Researcher: The binder covers a patch of β-strands, loops and neighbouring helices on a DUF2958 domain-containing protein from the Rhizobium/Agrobacterium group.

The target is: MDKRKRAQRIQLISPESDVPCLQNGRKARLRTEDKQMLLTRELANQLRRNSDNSETAQHDHKPVVKFFTPDANATWLFSELASDGDTLFGLCDLGHGYPELGYASLAEISTLRGRLGLLVERDHHFTADKPLSAYADAARSRSRIVA

The starting design, a 94-residue minibinder, is: SPEARRLARRLAEVAAEVAREHGFIVLSFSAPPRGDDPRRRLARIRARGPRPDGEPSLLQVGAPSFEYDLDEESSDEIVERAREIVREAFEAAL

A model of the two together, with the target as the first chain:
Amino acid sequence: MDKRKRAQRIQLISPESDVPCLQNGRKARLRTEDKQMLLTRELANQLRRNSDNSETAQHDHKPVVKFFTPDANATWLFSELASDGDTLFGLCDLGHGYPELGYASLAEISTLRGRLGLLVERDHHFTADKPLSAYADAARSRSRIVA
Amino acid sequence: SPEARRLARRLAEVAAEVAREHGFIVLSFSAPPRGDDPRRRLARIRARGPRPDGEPSLLQVGAPSFEYDLDEESSDEIVERAREIVREAFEAAL
């Protein structure tokens, strides 16, 4: 009965810098801007610093960014970005009632589309007020991220 | 623990690599503790991918899972076992 488990048909398109918007708007330049839409340089730097700090000691960072699907039920709160520039760590809620701490790919998330064909967005109004573990505890109690 | 986090990150990378080779997308990888022992883990991979007829799938294709114990196996052994489990799961889903 979980119709929200359905994954949107998505294919990662390699980044390019030409002017492809005259065709369909899915060219590499747009995917580069999708990374900018999801992460700014400043946000990526913060996520990287959190990851570096976690390599030497256990830390419970505040989430830095919230991503969500505008036409589906997925939400992510990320606190760390690995040195590969792609592997994010945080609280992942795919809309199935089972939010979990885990890993996801920035590149793969940036290509996901919901039922209306809309891409994942960053919540520009999100500011964390507690550590990631507290968000995870609340989400487990509610079967969804509350942020 | 940093050790557990580093291994979970390696496993997530392996799962994504194998999924991509088979036309799947990993939606999330998690490895919560199993029971009271933070060194025993239950890895879960939630993925979607193409149907056998090439139609994109809107349903989660599979959720392969496996347990591992940081005290019982080396990280390399866990990674290689995970690679095979994930590969077999994606191949069966095709």

How do they meet?

Modeller: The binder's first helix lies over target Tyr103, while its two strands reach target Leu94, Glu100, Glu108 and Leu112. Every structure and binding effect here comes from prediction, not laboratory measurement. Each mutant is compared with the baseline, the best design so far.

Researcher: Does p.Arg5His, in the binder's first helix, give better affinity than the baseline has?

Modeller: No, predicted affinity is far poorer. Arg5 forms a salt bridge with target Glu80, packs against Phe89 and hydrogen-bonds to Tyr103. With histidine, no reliable bound arrangement emerges. Being shorter and mostly neutral, it probably cannot replace arginine's reach and charge.

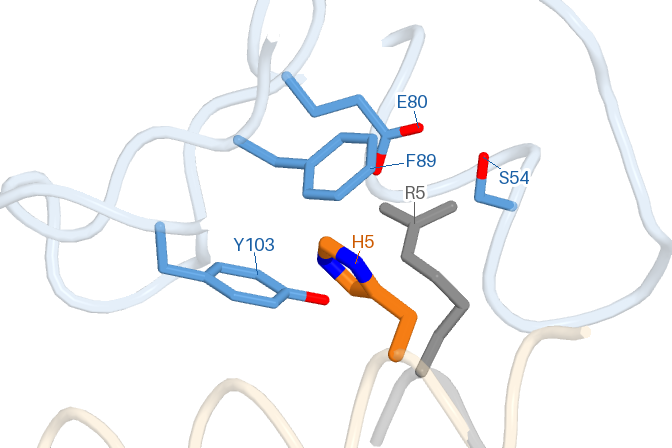
The p.Arg5His mutant laid onto the earlier pose near target Glu80, Phe89 and Tyr103, with the old side chain gray, the new one orange and target residues blue. Throughout, dashed lines are the polar contacts of just the one model drawn; a bond that most other predictions lack is treated as absent in the text.

Researcher: Does p.Val61Pro, in a binder loop, hurt or help?

Modeller: It helps predicted binding greatly and enters the baseline. Neither residue keeps a steady contact with the target, but the binder shifts, bringing its Phe29 against target Tyr103 and its Arg48 against Leu112. Proline restricts the backbone, so it may favor a loop shape that seats the binder better.

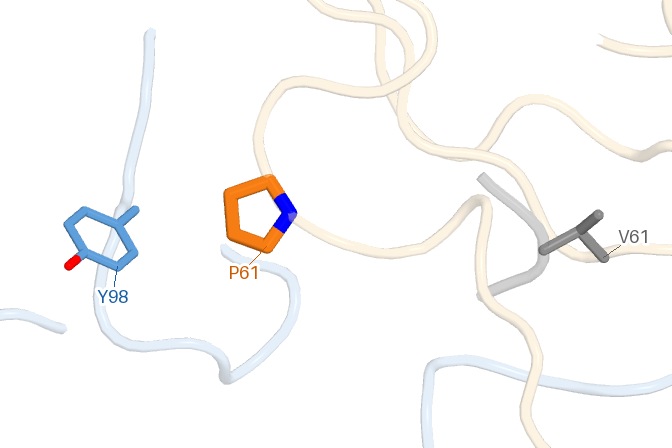
The p.Val61Pro swap near target Tyr98, with the old binder laid onto the new pose.

Researcher: Is p.Pro32Ala, in the loop after the first strand, likely to make the binder stickier?

Modeller: No, binding is likely unchanged, and the baseline stays. Pro32 only grazes target Glu100, and alanine makes no lasting contact, so there seems little to lose.

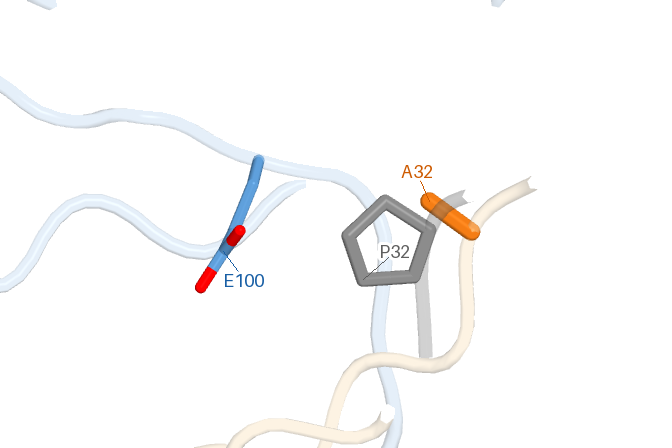
The p.Pro32Ala swap beside target Glu100.

Researcher: Is p.Leu27His, in the binder's first strand, an improvement?

Modeller: No, it is a large predicted step backward. Leu27 rests against target Leu94 and Leu112, whereas the histidine mutant has no dependable docking position. A polar ring probably fits poorly between those greasy side chains.

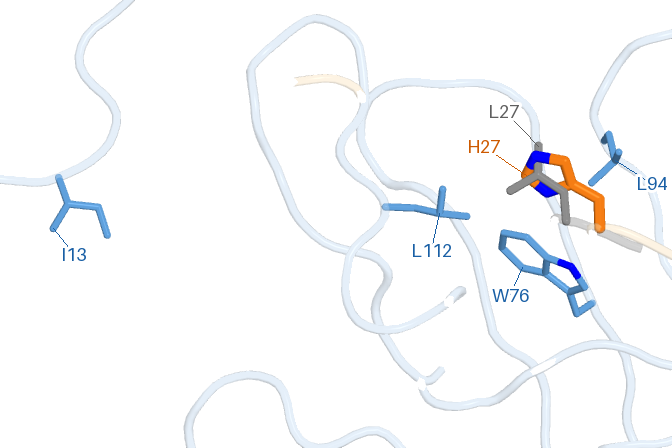
The p.Leu27His swap among target Trp76, Leu94 and Leu112.

Researcher: What happens with p.Leu27Pro, p.Phe29Tyr and p.Arg48Gln together, all in the binder's strands?

Modeller: Binding likely falls sharply. Pro27 still meets both target leucines and adds packing and a backbone hydrogen bond with Trp76. Tyr29 keeps the backbone pairing with target Tyr103 but loses the packing, and Gln48 only brushes Leu112 and Arg113. The binder also shifts. Lost packing or a proline-distorted strand could be responsible, but the swaps cannot be separated.

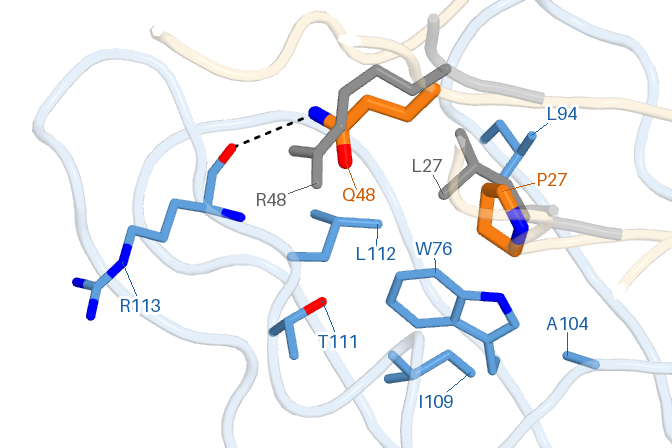
The p.Leu27Pro and p.Arg48Gln swaps near target Trp76, Leu94, Leu112 and Arg113.

Researcher: Does p.Leu59Glu, in a binder loop, give better affinity?

Modeller: Yes, predicted affinity is better, and this swap joins p.Val61Pro in the baseline. Leu59 hardly reaches target His96, while glutamate packs against it and forms a hydrogen bond. A carboxylate is a natural partner for histidine, which may outweigh binder Arg48 leaving target Leu112 as the pose shifts.

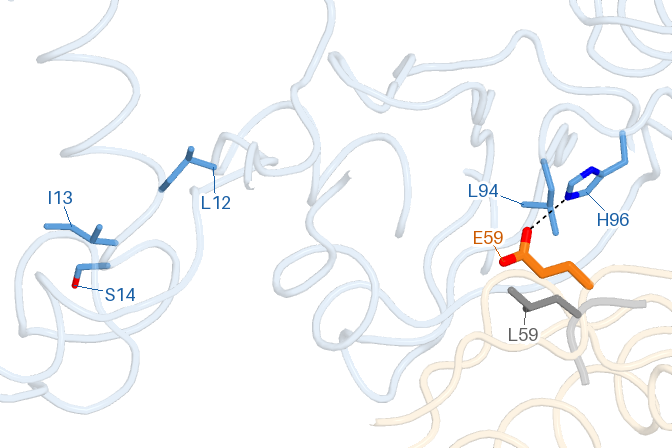
The p.Leu59Glu swap near target Leu94 and His96.

Researcher: Does nearby p.Ser57Leu hurt or help?

Modeller: It hurts predicted binding. Neither serine nor leucine at this loop position holds a contact with the target, so the contacts don't explain the loss.

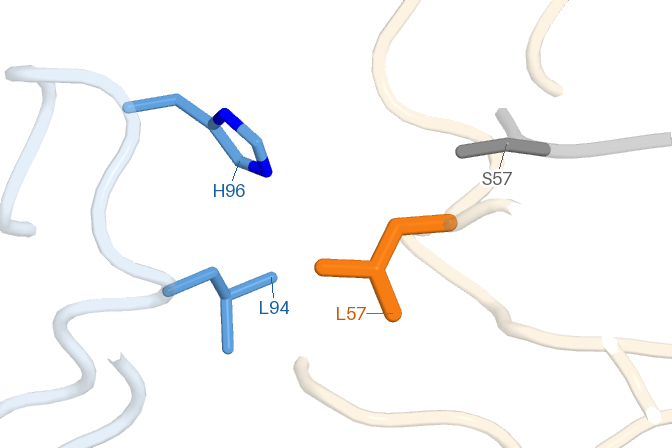
The p.Ser57Leu swap with target Leu94 and His96.

Researcher: Are p.Leu27Met, p.Phe29Ile and p.Glu59Lys together likely to make the binder stickier?

Modeller: No, it is likely much less sticky. Met27 retains the contacts that Leu27 now makes with target Trp76, Leu94 and Leu112, and Ile29 still pairs with and packs against Tyr103. Lys59, however, reverses the charge and loses target His96. That is the visible loss, though the other swaps may contribute.

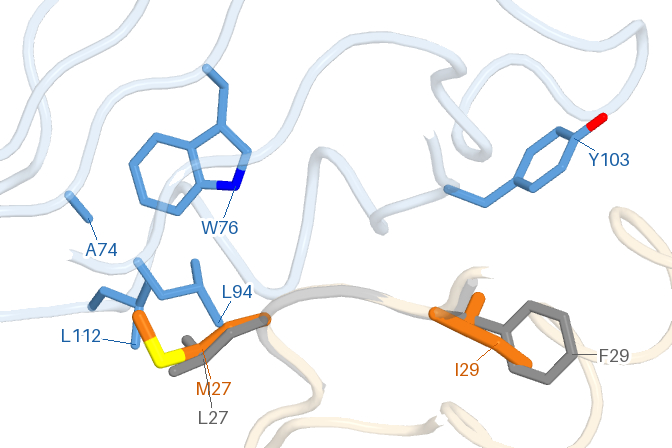
The p.Leu27Met and p.Phe29Ile swaps near target Trp76, Leu94, Tyr103 and Leu112.

Researcher: Is p.Leu27Arg an improvement over the baseline?

Modeller: No, the prediction is far worse. Arginine still lies against target Leu94 and Leu112, but the backbone hydrogen bond to Trp76 disappears. Binder Arg46 and Arg48 also lose hydrogen bonds to the backbones of target Tyr98 and Arg113, respectively. A charge in this hydrophobic spot seems to unsettle its neighbours.

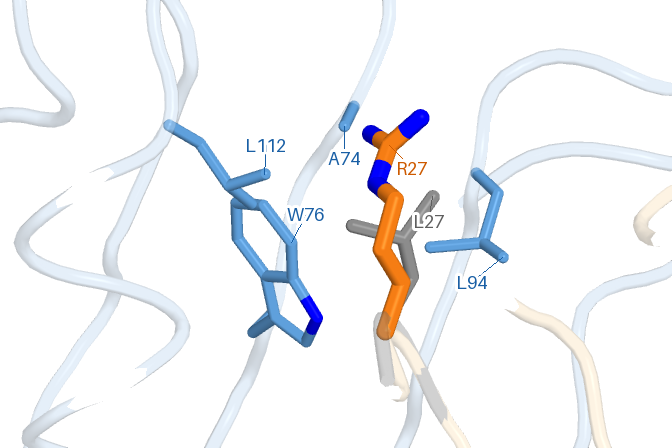
The p.Leu27Arg swap among target Trp76, Leu94 and Leu112.

Researcher: What happens to binding with p.Leu27Gln?

Modeller: It likely drops steeply. Glutamine gives up all of leucine's contacts and just skims target Ala104. The binder moves, its Ile25 leaves target Leu112, and the same Arg46 and Arg48 hydrogen bonds vanish. Even a neutral polar side chain fares badly, suggesting that the site needs a hydrophobic one.

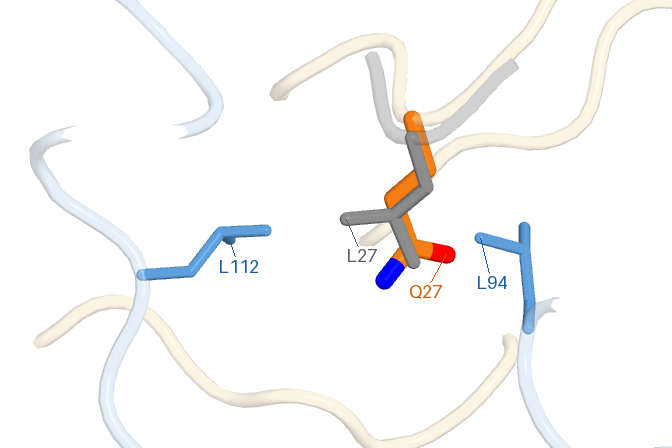
The p.Leu27Gln swap beside target Leu94 and Leu112.

Researcher: Does p.Leu27Gln give better affinity when combined with p.Arg44Pro and p.Arg46His in the second strand?

Modeller: No, predicted affinity is far poorer, with no trustworthy pose. In the baseline, both arginines form salt bridges with target Glu100, and Arg46 also contacts Leu94 and the Tyr98 backbone. Removing their charges could well be costly, but p.Leu27Gln is already very damaging alone, so their share is unknown.

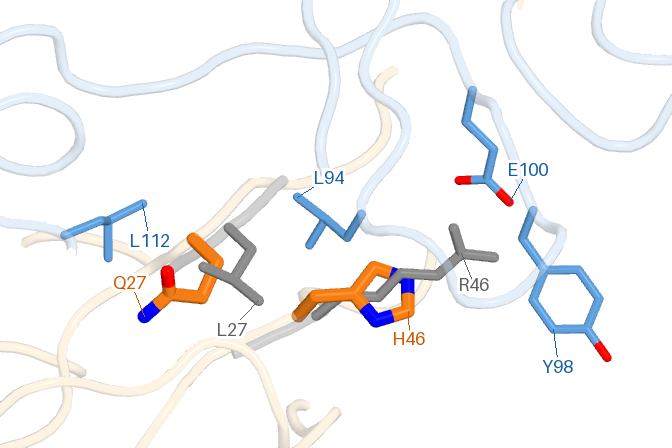
The p.Leu27Gln and p.Arg46His swaps near target Leu94, Tyr98, Glu100 and Leu112.

Researcher: Do p.Arg5Val and p.Arg9Phe in the first helix, with p.Ile25His in the first strand, hurt or help?

Modeller: They hurt predicted binding badly, leaving no credible placement on the target. In the baseline, Arg5 bridges to target Glu80, Arg9 bridges to Glu55 and leans on Tyr103, and Ile25 packs against Glu108 and Leu112. The result fits the earlier loss on replacing Arg5, but singles out no swap.

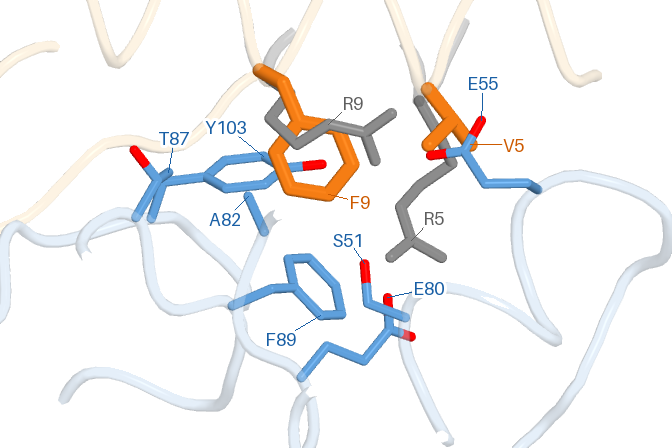
The p.Arg9Phe and p.Arg5Val swaps laid onto the earlier pose near target Glu55, Glu80, Phe89 and Tyr103.

Researcher: Is p.Glu59Gln likely to make the binder stickier?

Modeller: No, it is likely far less sticky. Glutamine loses both the hydrogen bond and the packing with target His96, although binder Leu58 picks up Leu94. Glutamine nearly matches glutamate in shape, and neither leucine nor lysine holds His96 here, so the negative charge probably matters.

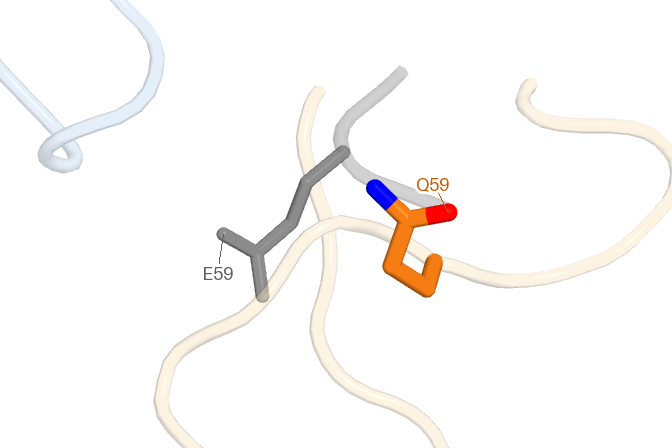
The p.Glu59Gln swap, with the old binder laid onto the new pose and no target residue close enough to draw.

Researcher: Is p.Ile25Gln an improvement?

Modeller: No, it is a predicted step backward. Glutamine stays against target Glu108 and gains a hydrogen bond to Thr111, but leaves Leu112. Binder Arg48 now meets that leucine, while Arg46 loses its bond to the target Tyr98 backbone. The new polar contact apparently does not repay isoleucine's hydrophobic packing.

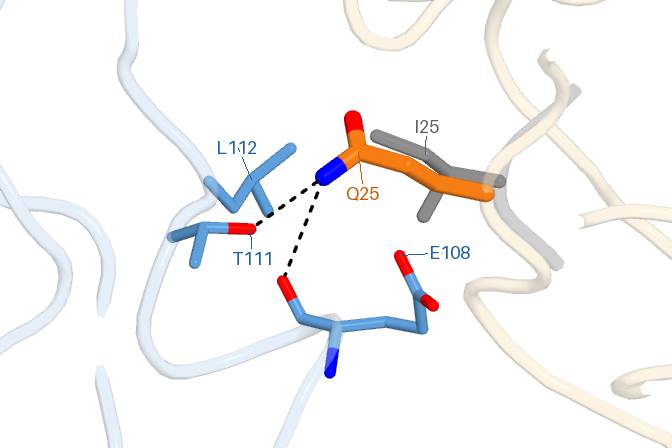
The p.Ile25Gln swap near target Glu108, Thr111 and Leu112.

Researcher: What happens with p.Arg9Leu and p.Ala16Ile in the first helix, plus p.Pro52Glu in a loop?

Modeller: Binding likely goes up, and all three enter the baseline. Position 9 trades its salt bridge with target Glu55 for packing against Ala82 and Thr87, while keeping Tyr103. Ile16 reaches target Ser105, where alanine had no steady contact. Position 52 stays out of contact, and the pose shifts, returning binder Arg48 to target Leu112. A snugger helix face is a plausible cause, though no swap can be credited individually.

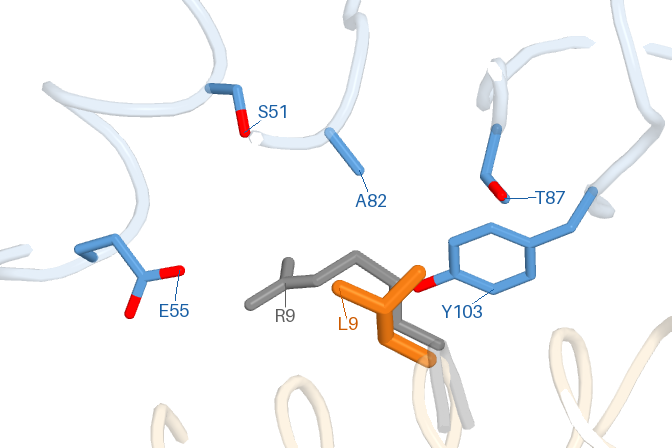
The p.Arg9Leu swap near target Glu55, Ala82, Thr87 and Tyr103.

Researcher: Does p.Glu13Gln, on the same helix, give better affinity?

Modeller: No, predicted affinity is about equal, so Glu13 stays. Glutamate sits near the like-charged target Asp84, and glutamine turns that into a hydrogen bond as the pose shifts. The change looks favorable, and the contacts don't explain why it brings no gain.

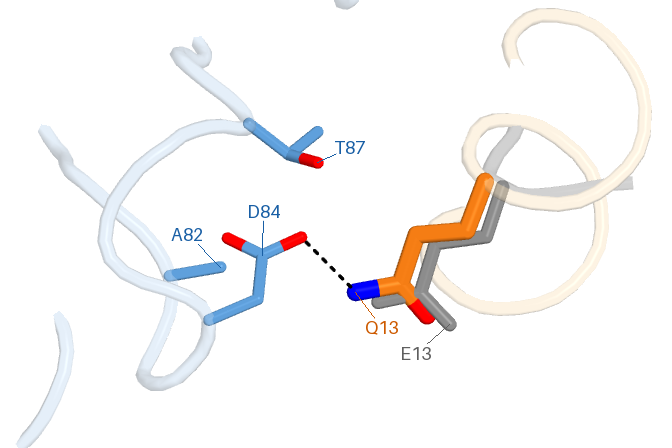
The p.Glu13Gln swap near target Ala82, Asp84 and Thr87.

Researcher: Which design comes out best overall?

Modeller: The one carrying p.Arg9Leu, p.Ala16Ile, p.Pro52Glu, p.Leu59Glu and p.Val61Pro. Its interface is modelled with confidence, and its predicted binding is far better than the starting design's.

Its sequence is: SPEARRLALRLAEVAIEVAREHGFIVLSFSAPPRGDDPRRRLARIRARGPREDGEPSLEQPGAPSFEYDLDEESSDEIVERAREIVREAFEAAL

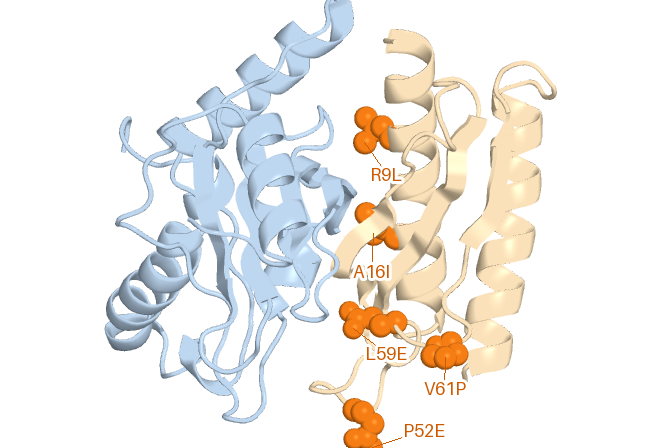
The final complex, with the target pale blue, the binder pale orange and side chains that differ from the start shown as orange spheres.

Researcher: What does this target want from a binder?

Modeller: The predictions favor a hydrophobic strand, with binder Leu27 against target Leu94 and Leu112, Ile25 against Leu112, and Phe29 pairing its backbone with Tyr103. Around it they favor matched polar partners: binder Arg5, which finally bridges target Glu55 and Glu80, and an acidic Glu59 for His96. Proline is preferred over valine at binder position 61, probably for loop shape.

The best model also has binder Leu9 and Ile16 packing along the helix face, Arg20 paired with target Glu108, Arg44 with Glu100, and Arg46 and Arg48 against the two target leucines, though none of these is assessed alone. The predictions argue against polar or charged side chains at binder position 27, glutamine at 25, histidine at 5, leucine at 57, and giving up the negative charge at 59.